# Designing a minibinder against a DUF1834 family protein

This site on a DUF1834 family protein posed a problem of mixed chemistry. Its helices and strands offered small alanine and valine side chains beside charged arginine, glutamate and aspartate. An 83-residue minibinder had to cover the nonpolar surface without leaving neighboring polar groups unpartnered.

Target sequence: MSAAPFDVAPVQERVRTLVPTLRLVAGAADYAAVKSLADFPAPCAYVVLAAEQYTNAPAGHGRPGEQVPVSQDGAVTFGIVVAVRNYREQRGAQVSQELIAVLGAIRGAVVGYVPPGAGTRPCQLSRGRLADYDAGTALWEDVYTTSQSIGVLA

Starting binder: GIVYTEEFLEFMAERIRRQFEAIAEELLEEFPGVTEEEIERIIERLVERFRAVIEEQDRLLIPSFEQRQAMREEFERVVARKQ

The two are predicted to dock like this:
Amino acid sequence: MSAAPFDVAPVQERVRTLVPTLRLVAGAADYAAVKSLADFPAPCAYVVLAAEQYTNAPAGHGRPGEQVPVSQDGAVTFGIVVAVRNYREQRGAQVSQELIAVLGAIRGAVVGYVPPGAGTRPCQLSRGRLADYDAGTALWEDVYTTSQSIGVLA
Amino acid sequence: GIVYTEEFLEFMAERIRRQFEAIAEELLEEFPGVTEEEIERIIERLVERFRAVIEEQDRLLIPSFEQRQAMREEFERVVARKQ
Repeated sequence: MSAAPFDVAPVQERVRTLVPTLRLVAGAADYAAVKSLADFPAPCAYVVLAAEQYTNAPAGHGRPGEQVPVSQDGAVTFGIVVAVRNYREQRGAQVSQELIAVLGAIRGAVVGYVPPGAGTRPCQLSRGRLADYDAGTALWEDVYTTSQSIGVLA
Repeated sequence: GIVYTEEFLEFMAERIRRQFEAIAEELLEEFPGVTEEEIERIIERLVERFRAVIEEQDRLLIPSFEQRQAMREEFERVVARKQ
């Protein structure tokens, strides 16, 4: 059992494999590095760890300076930011159709997927929204939940 | 509400800052009297503000139009103080 943060790499690889029309599937650092909407290599997706929340678990008291076995369950929130571009944005219908198709494929790959690791559960969609639009590029944000267990000496 | 990891918030703050730096370069043509020191102070305040918005509204990003509007308002305020 690991004590590392939830690893989004298996989700990234699953999206990359099952949605091959995406030109890029990457993470938080690559997402943060993009200066403008026009620079996204659309259609693309960014899978980013957003939050973890663990609950206390029963453990021995131990002595000062010791480490005792602990195993904790946590709720995990990750996001998928999706960029889609359409140069012929006259009424928005074509962008909507393309975005809906890409989102449907990504959601089809991720909803119900059980990530590897201890105590993981099927990913569920929490919410989605169109988060930005400029110069024919739309950014959509989907928020997913899953879980994992972490532990030391356990 | 989502309790974001510090790593996520740092990545988002970095992205927000880069967007504001690009916006400031564009706005300087319209507001040539705004100094580099004033821009730096504006960006510092706005990055802090929008980081808080991400946390308060459970967002993964800030729309570019919100950042442009906020920066324009700050530039206008700076110019007004100089007149």

All structures and binding outcomes below were computational estimates, and none was measured.

## p.Arg18Asn and p.Arg51Ile

The first mutant far outperformed the starting design in silico and became the running best. In the binder's first helix, Arg18 had rested against target Ala33, whereas the shorter Asn18 hydrogen-bonded to the backbone of target Ala32. Binder Glu14 also settled against Ala32, while binder Leu61 left target Tyr31. Position 51, in the second helix, made no lasting contact. The new hydrogen bond was a plausible explanation, but neither mutation was tested alone.

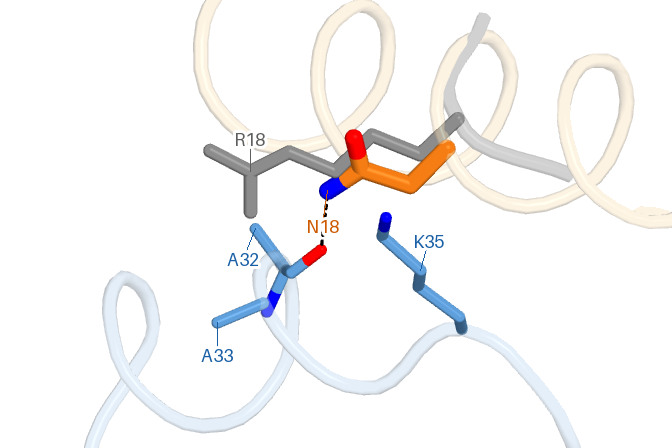
The p.Arg18Asn mutation is shown with the old side chain gray, the new one orange, and target Ala32, Ala33 and Lys35 blue. In every panel, a dashed line is a polar contact in that particular model; a bond that most other predictions lack is treated as absent in the text.

## p.Tyr4Asp, p.Thr5Leu and p.Asn18Met

Computed binding fell steeply, and the mutant could not be placed reliably. Binder loop residues Tyr4 and Thr5 had lain against target Ala50 and Ala51. Aspartate may have put an unwelcome charge on that nonpolar strand, and methionine could not reproduce the side-chain hydrogen bond of Asn18.

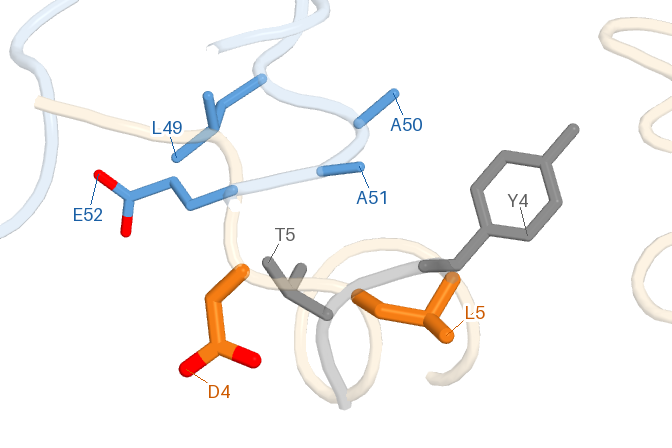
Mutations p.Thr5Leu and p.Tyr4Asp are overlaid on the earlier pose beside target Leu49 to Glu52.

## p.Thr5Leu and p.Phe11Met

The predicted effect was neutral, so neither was kept. Binder Leu5 preserved the backbone hydrogen bond with target Ala50 and added packing on Leu49. In the first helix, Met11 exchanged target Ala29 for Tyr31, which binder Met12 stopped touching.

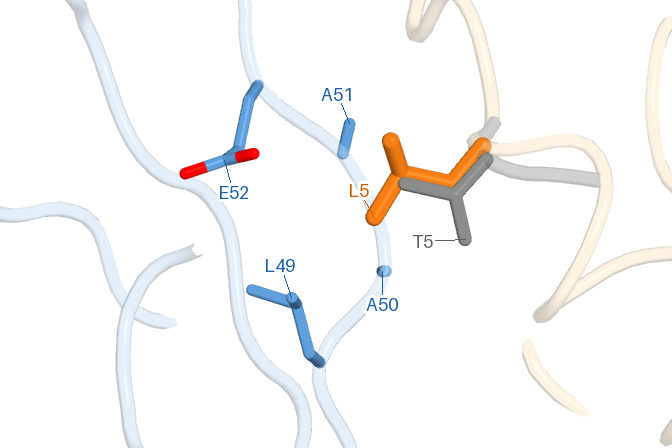
The p.Thr5Leu mutation is shown beside target Leu49 to Glu52.

## p.Phe11Met and p.Leu60Ala

This pair underperformed in silico. Binder loop residue Leu60 had covered target Gly79, Val81, Glu141 and Val143, but alanine touched only Glu141 and lost the backbone hydrogen bond to it. Binder Leu61 picked up some nearby contacts. Since Met11 had just appeared in a neutral mutant, shortening Leu60 was the likelier cause.

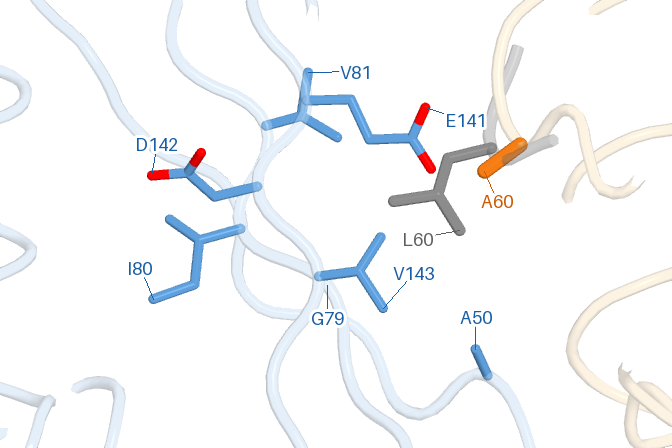
The p.Leu60Ala mutation is shown near target Gly79, Val81, Glu141 and Val143.

## p.Thr5Leu and p.Phe65Arg

Computed binding went up, making this the running best. Binder Leu5 again spread across target Leu49, Ala50 and Ala51, a nonpolar stretch suited to leucine. Position 65, in the third helix, had no persistent target contact before or after. Because the earlier Leu5 mutants had brought no gain, leucine alone could not be credited.

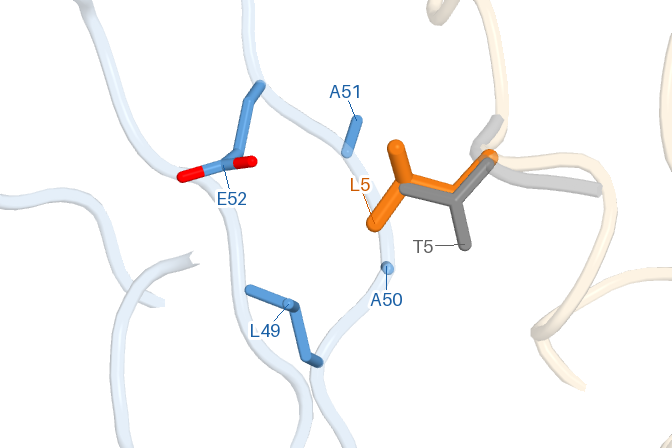
The p.Thr5Leu mutation appears against target Leu49, Ala50, Ala51 and Glu52.

## p.Ile51Leu and p.Leu61Pro

The calculation strongly disfavored this mutant. Binder position 51 stayed clear of the target. In the loop, Pro61 gave up target Tyr31, gained Glu141 and made a backbone hydrogen bond to Arg129, while binder Leu60 lost target Val143. Proline's rigid ring and missing amide hydrogen may have suited this loop poorly.

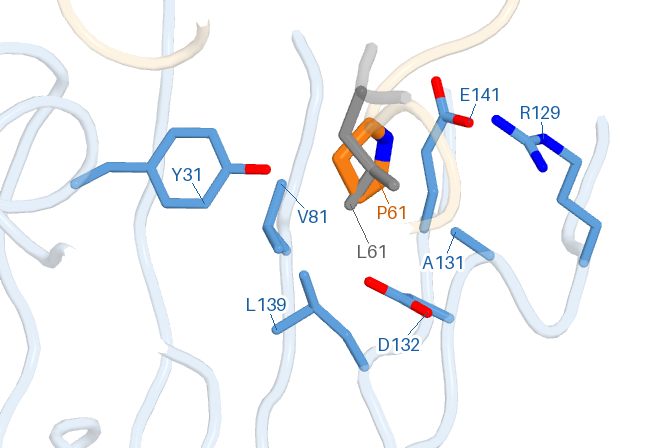
The p.Leu61Pro mutation is shown near target Tyr31, Arg129, Ala131, Leu139 and Glu141.

## p.Asn18Glu, p.Asp58Trp and p.Leu61Ile

These mutations were expected to reduce affinity sharply, and no dependable pose emerged. They altered the binder's hydrogen-bonding Asn18, the loop residue whose backbone bonded to target Arg127, and the leucine against target Tyr31, Ala131 and Leu139. Added bulk or branching might have disturbed the loop, but the causes could not be separated.

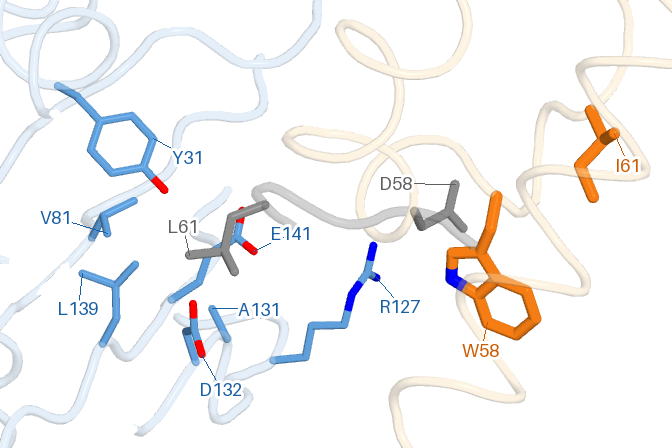
Mutations p.Asp58Trp and p.Leu61Ile are shown with target Tyr31, Arg127, Ala131 and Leu139.

## p.Tyr4Arg, p.Phe8Gly and p.Arg68His

The predicted effect was strongly negative, with the binding position again uncertain. The mutant lacked the binder's Tyr4 and Phe8 rings, which had covered target Ala50 and, for Phe8, Val48. It also replaced third-helix Arg68, which had formed a salt bridge with target Asp134. Glycine could additionally have loosened the first helix.

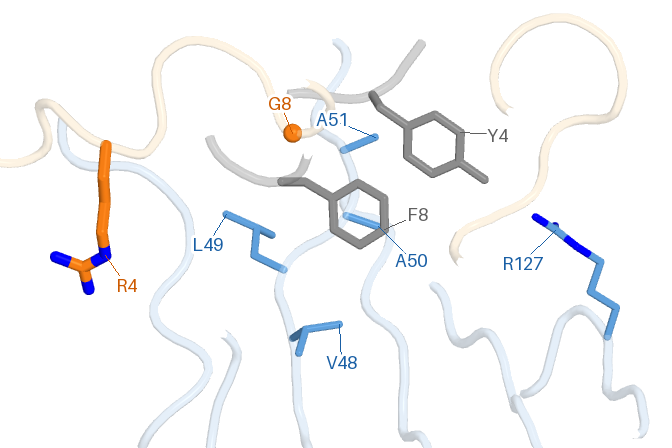
Mutations p.Phe8Gly and p.Tyr4Arg are shown near target Val48, Ala50 and Arg127.

## p.Tyr4Leu and p.Ile62Tyr

This mutant fell far behind the running best in silico. Binder Leu4 only grazed target Ala50, where tyrosine had packed, and binder Met12 lost target Tyr31. Loop position 62 merely brushed target Asp132 with either side chain. A flat ring may have fitted position 4 better, although these modest contact changes did not fully explain the drop.

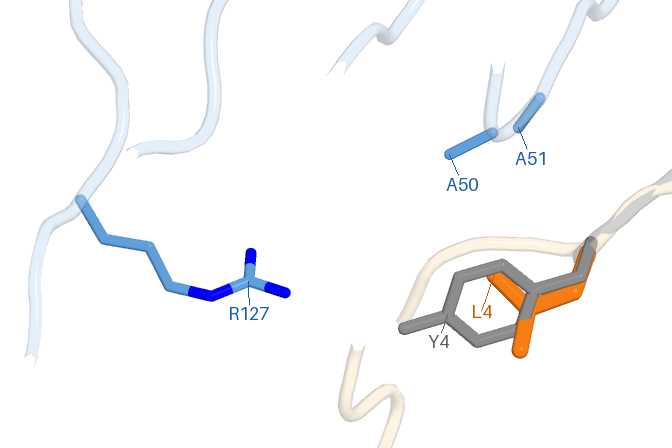
The p.Tyr4Leu mutation is shown near target Ala50, Ala51 and Arg127.

## p.Ile2Val, p.Phe11Leu and p.Gln57Met

Computed binding went down. Binder Leu11 kept target Ala28 and Ala32 but missed Ala29, and binder Glu14 lost Ala32. Position 2 remained marginal, and position 57 had no stable contact. Thinner coverage of the target's alanine-rich helix may have contributed.

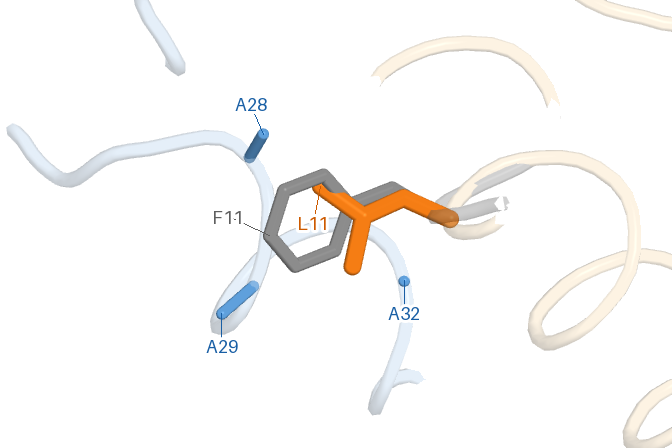
The p.Phe11Leu mutation is shown beside target Ala28, Ala29 and Ala32.

## p.Tyr4Phe, p.Leu61Ala and p.Ser64Gln

The calculation favored this mutant, which became the running best. Binder Phe4 still covered target Ala50 without a hydroxyl. Ala61 surrendered leucine's packing but gained a backbone hydrogen bond to target Glu141. In the third helix, Gln64 lost serine's side-chain bond to target Asp132, kept the backbone one, and reached Ser36 and the backbone of Leu37. These polar gains may have outweighed the lost packing, which included binder Met12 on target Tyr31 and binder Leu60 on target Val143.

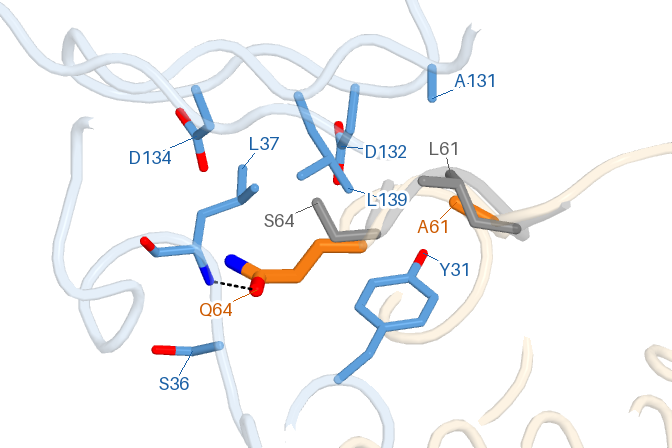
Mutations p.Leu61Ala and p.Ser64Gln are shown with target Tyr31, Ser36, Leu37, Asp132 and Leu139.

## p.Leu5Ile, p.Arg59Glu and p.Leu60Ile

A large loss of affinity was predicted. Binder Glu59 turned a like-charge encounter with target Arg129 into a salt bridge, ordinarily an attractive exchange. However, binder Ile60 no longer reached target Gly79 or Val81, and Ile5 stopped packing on target Ala50. Isoleucine branches closer to the backbone than leucine, and the poorer fit may have cost more than the charge pair returned.

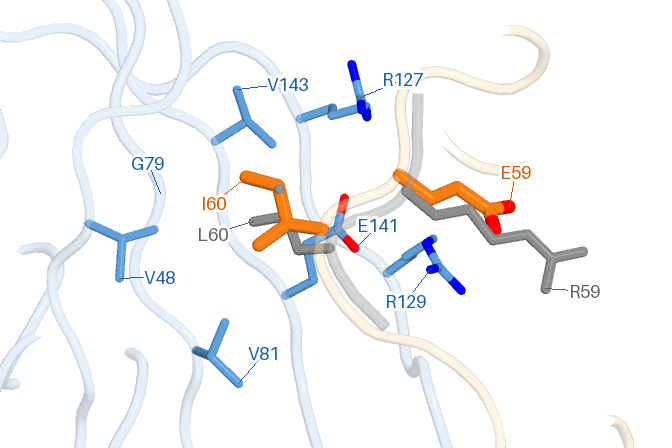
Mutations p.Leu60Ile and p.Arg59Glu are shown near target Gly79, Val81, Arg129 and Glu141.

## p.Arg59Trp and p.Leu60Thr

The mutant underperformed badly in silico. Binder Trp59 took over target Gly79 and Val81 and also touched Ala50 and Val143. Thr60 hydrogen-bonded to target Arg129 instead, abandoning leucine's backbone bonds to Tyr31 and Glu141. Covering the same patch from another position apparently did not replace the original loop arrangement.

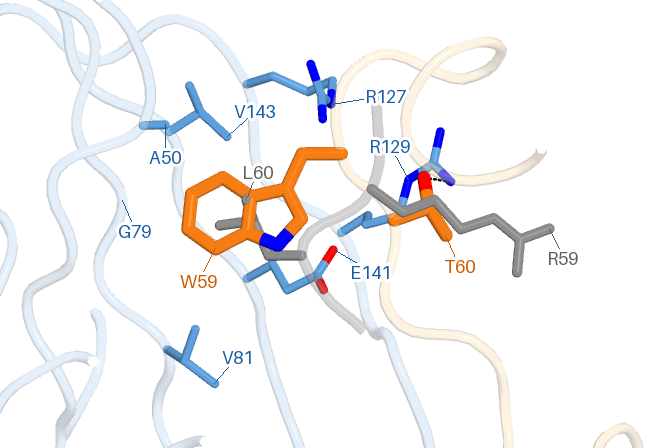
Mutations p.Arg59Trp and p.Leu60Thr are shown near target Gly79, Val81, Arg129 and Val143.

## p.Phe11Tyr, p.Asn18Asp and p.Gln64Arg

The predicted effect was negative. Binder Tyr11 covered the same alanines as phenylalanine. Asp18 touched target Lys35 but lost the Ala32 hydrogen bond, and Arg64 retained only the backbone bond to target Asp132. Losing the binder's two amide side chains, both bonded to target backbone, was a likely explanation.

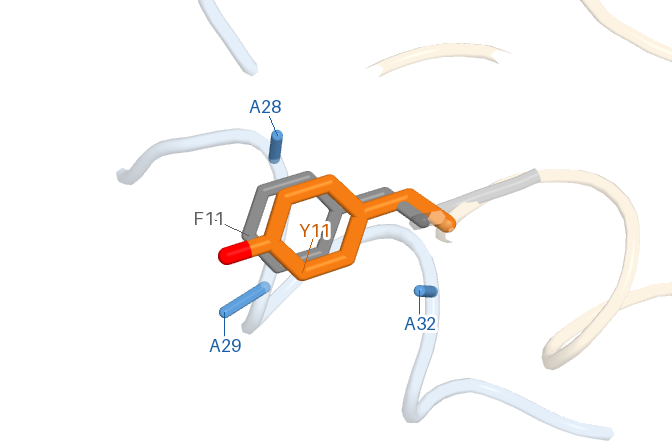
The p.Phe11Tyr mutation is shown beside target Ala28, Ala29 and Ala32.

## p.Phe11Met and p.Val47Thr

Computed binding was essentially unchanged, and the running best stood. Binder Met11 again traded target Ala29 for Tyr31, while second-helix position 47 stayed out of contact. Flexible, nonpolar methionine seemed an adequate substitute for the ring.

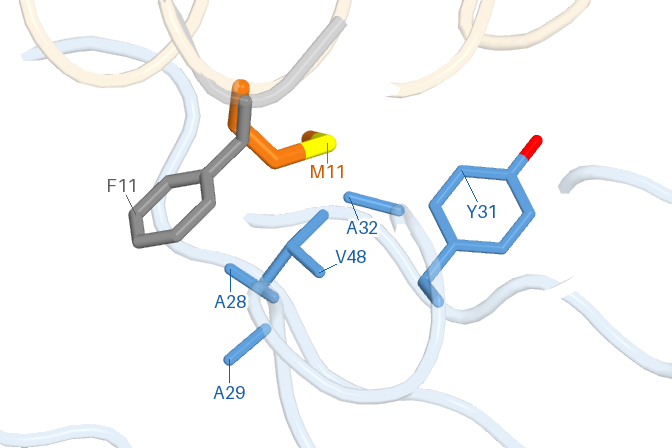
The p.Phe11Met mutation is shown near target Ala28, Ala29, Tyr31 and Ala32.

## p.Leu5Tyr and p.Gln64Ile

These mutations were expected to reduce affinity. Binder Tyr5 kept its backbone bond with target Ala50 but lost Ala51. Ile64 touched target Asp134 instead of Ser36 and, being nonpolar, could not donate glutamine's hydrogen bond to Leu37. New bonds from binder Arg15 to target Tyr31 and binder Arg65 to target Tyr133 apparently did not compensate.

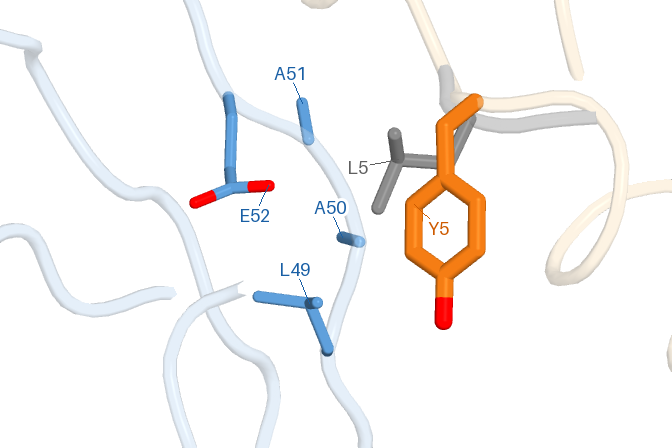
The p.Leu5Tyr mutation is shown beside target Leu49 to Glu52.

## The overall best design

The best design carried p.Tyr4Phe, p.Thr5Leu, p.Arg18Asn, p.Arg51Ile, p.Leu61Ala, p.Ser64Gln and p.Phe65Arg. It far outperformed the start in silico, and its interface was predicted with confidence.

Final binder: GIVFLEEFLEFMAERIRNQFEAIAEELLEEFPGVTEEEIERIIERLVERFIAVIEEQDRLAIPQREQRQAMREEFERVVARKQ

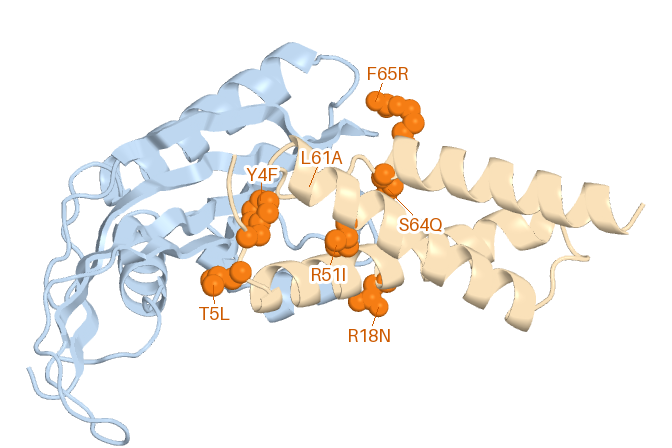
The final complex shows the target pale blue, the binder pale orange, and side chains differing from the start as orange spheres.

## What this target wanted from a binder

The predictions favored nonpolar cover for target Val48 to Ala51, supplied by an aromatic ring at binder position 4, Leu5 and Phe8. On the target's alanine-rich helix, they favored phenylalanine or methionine at binder position 11. Binder Leu60 sat on target Gly79 and Val81, and every mutant replacing it fared worse.

Around this packing, the favored design hydrogen-bonded to target backbone through the side chains of Arg15, Asn18 and Gln64. The binder's own backbone at Asp58, Leu60 and a small Ala61 secured the loop.

The calculations argued against charge at position 4, proline at 61, losing the amides at 18 and 64, and trading packing for a salt bridge. Because mutations always came in groups, these preferences remained inferences.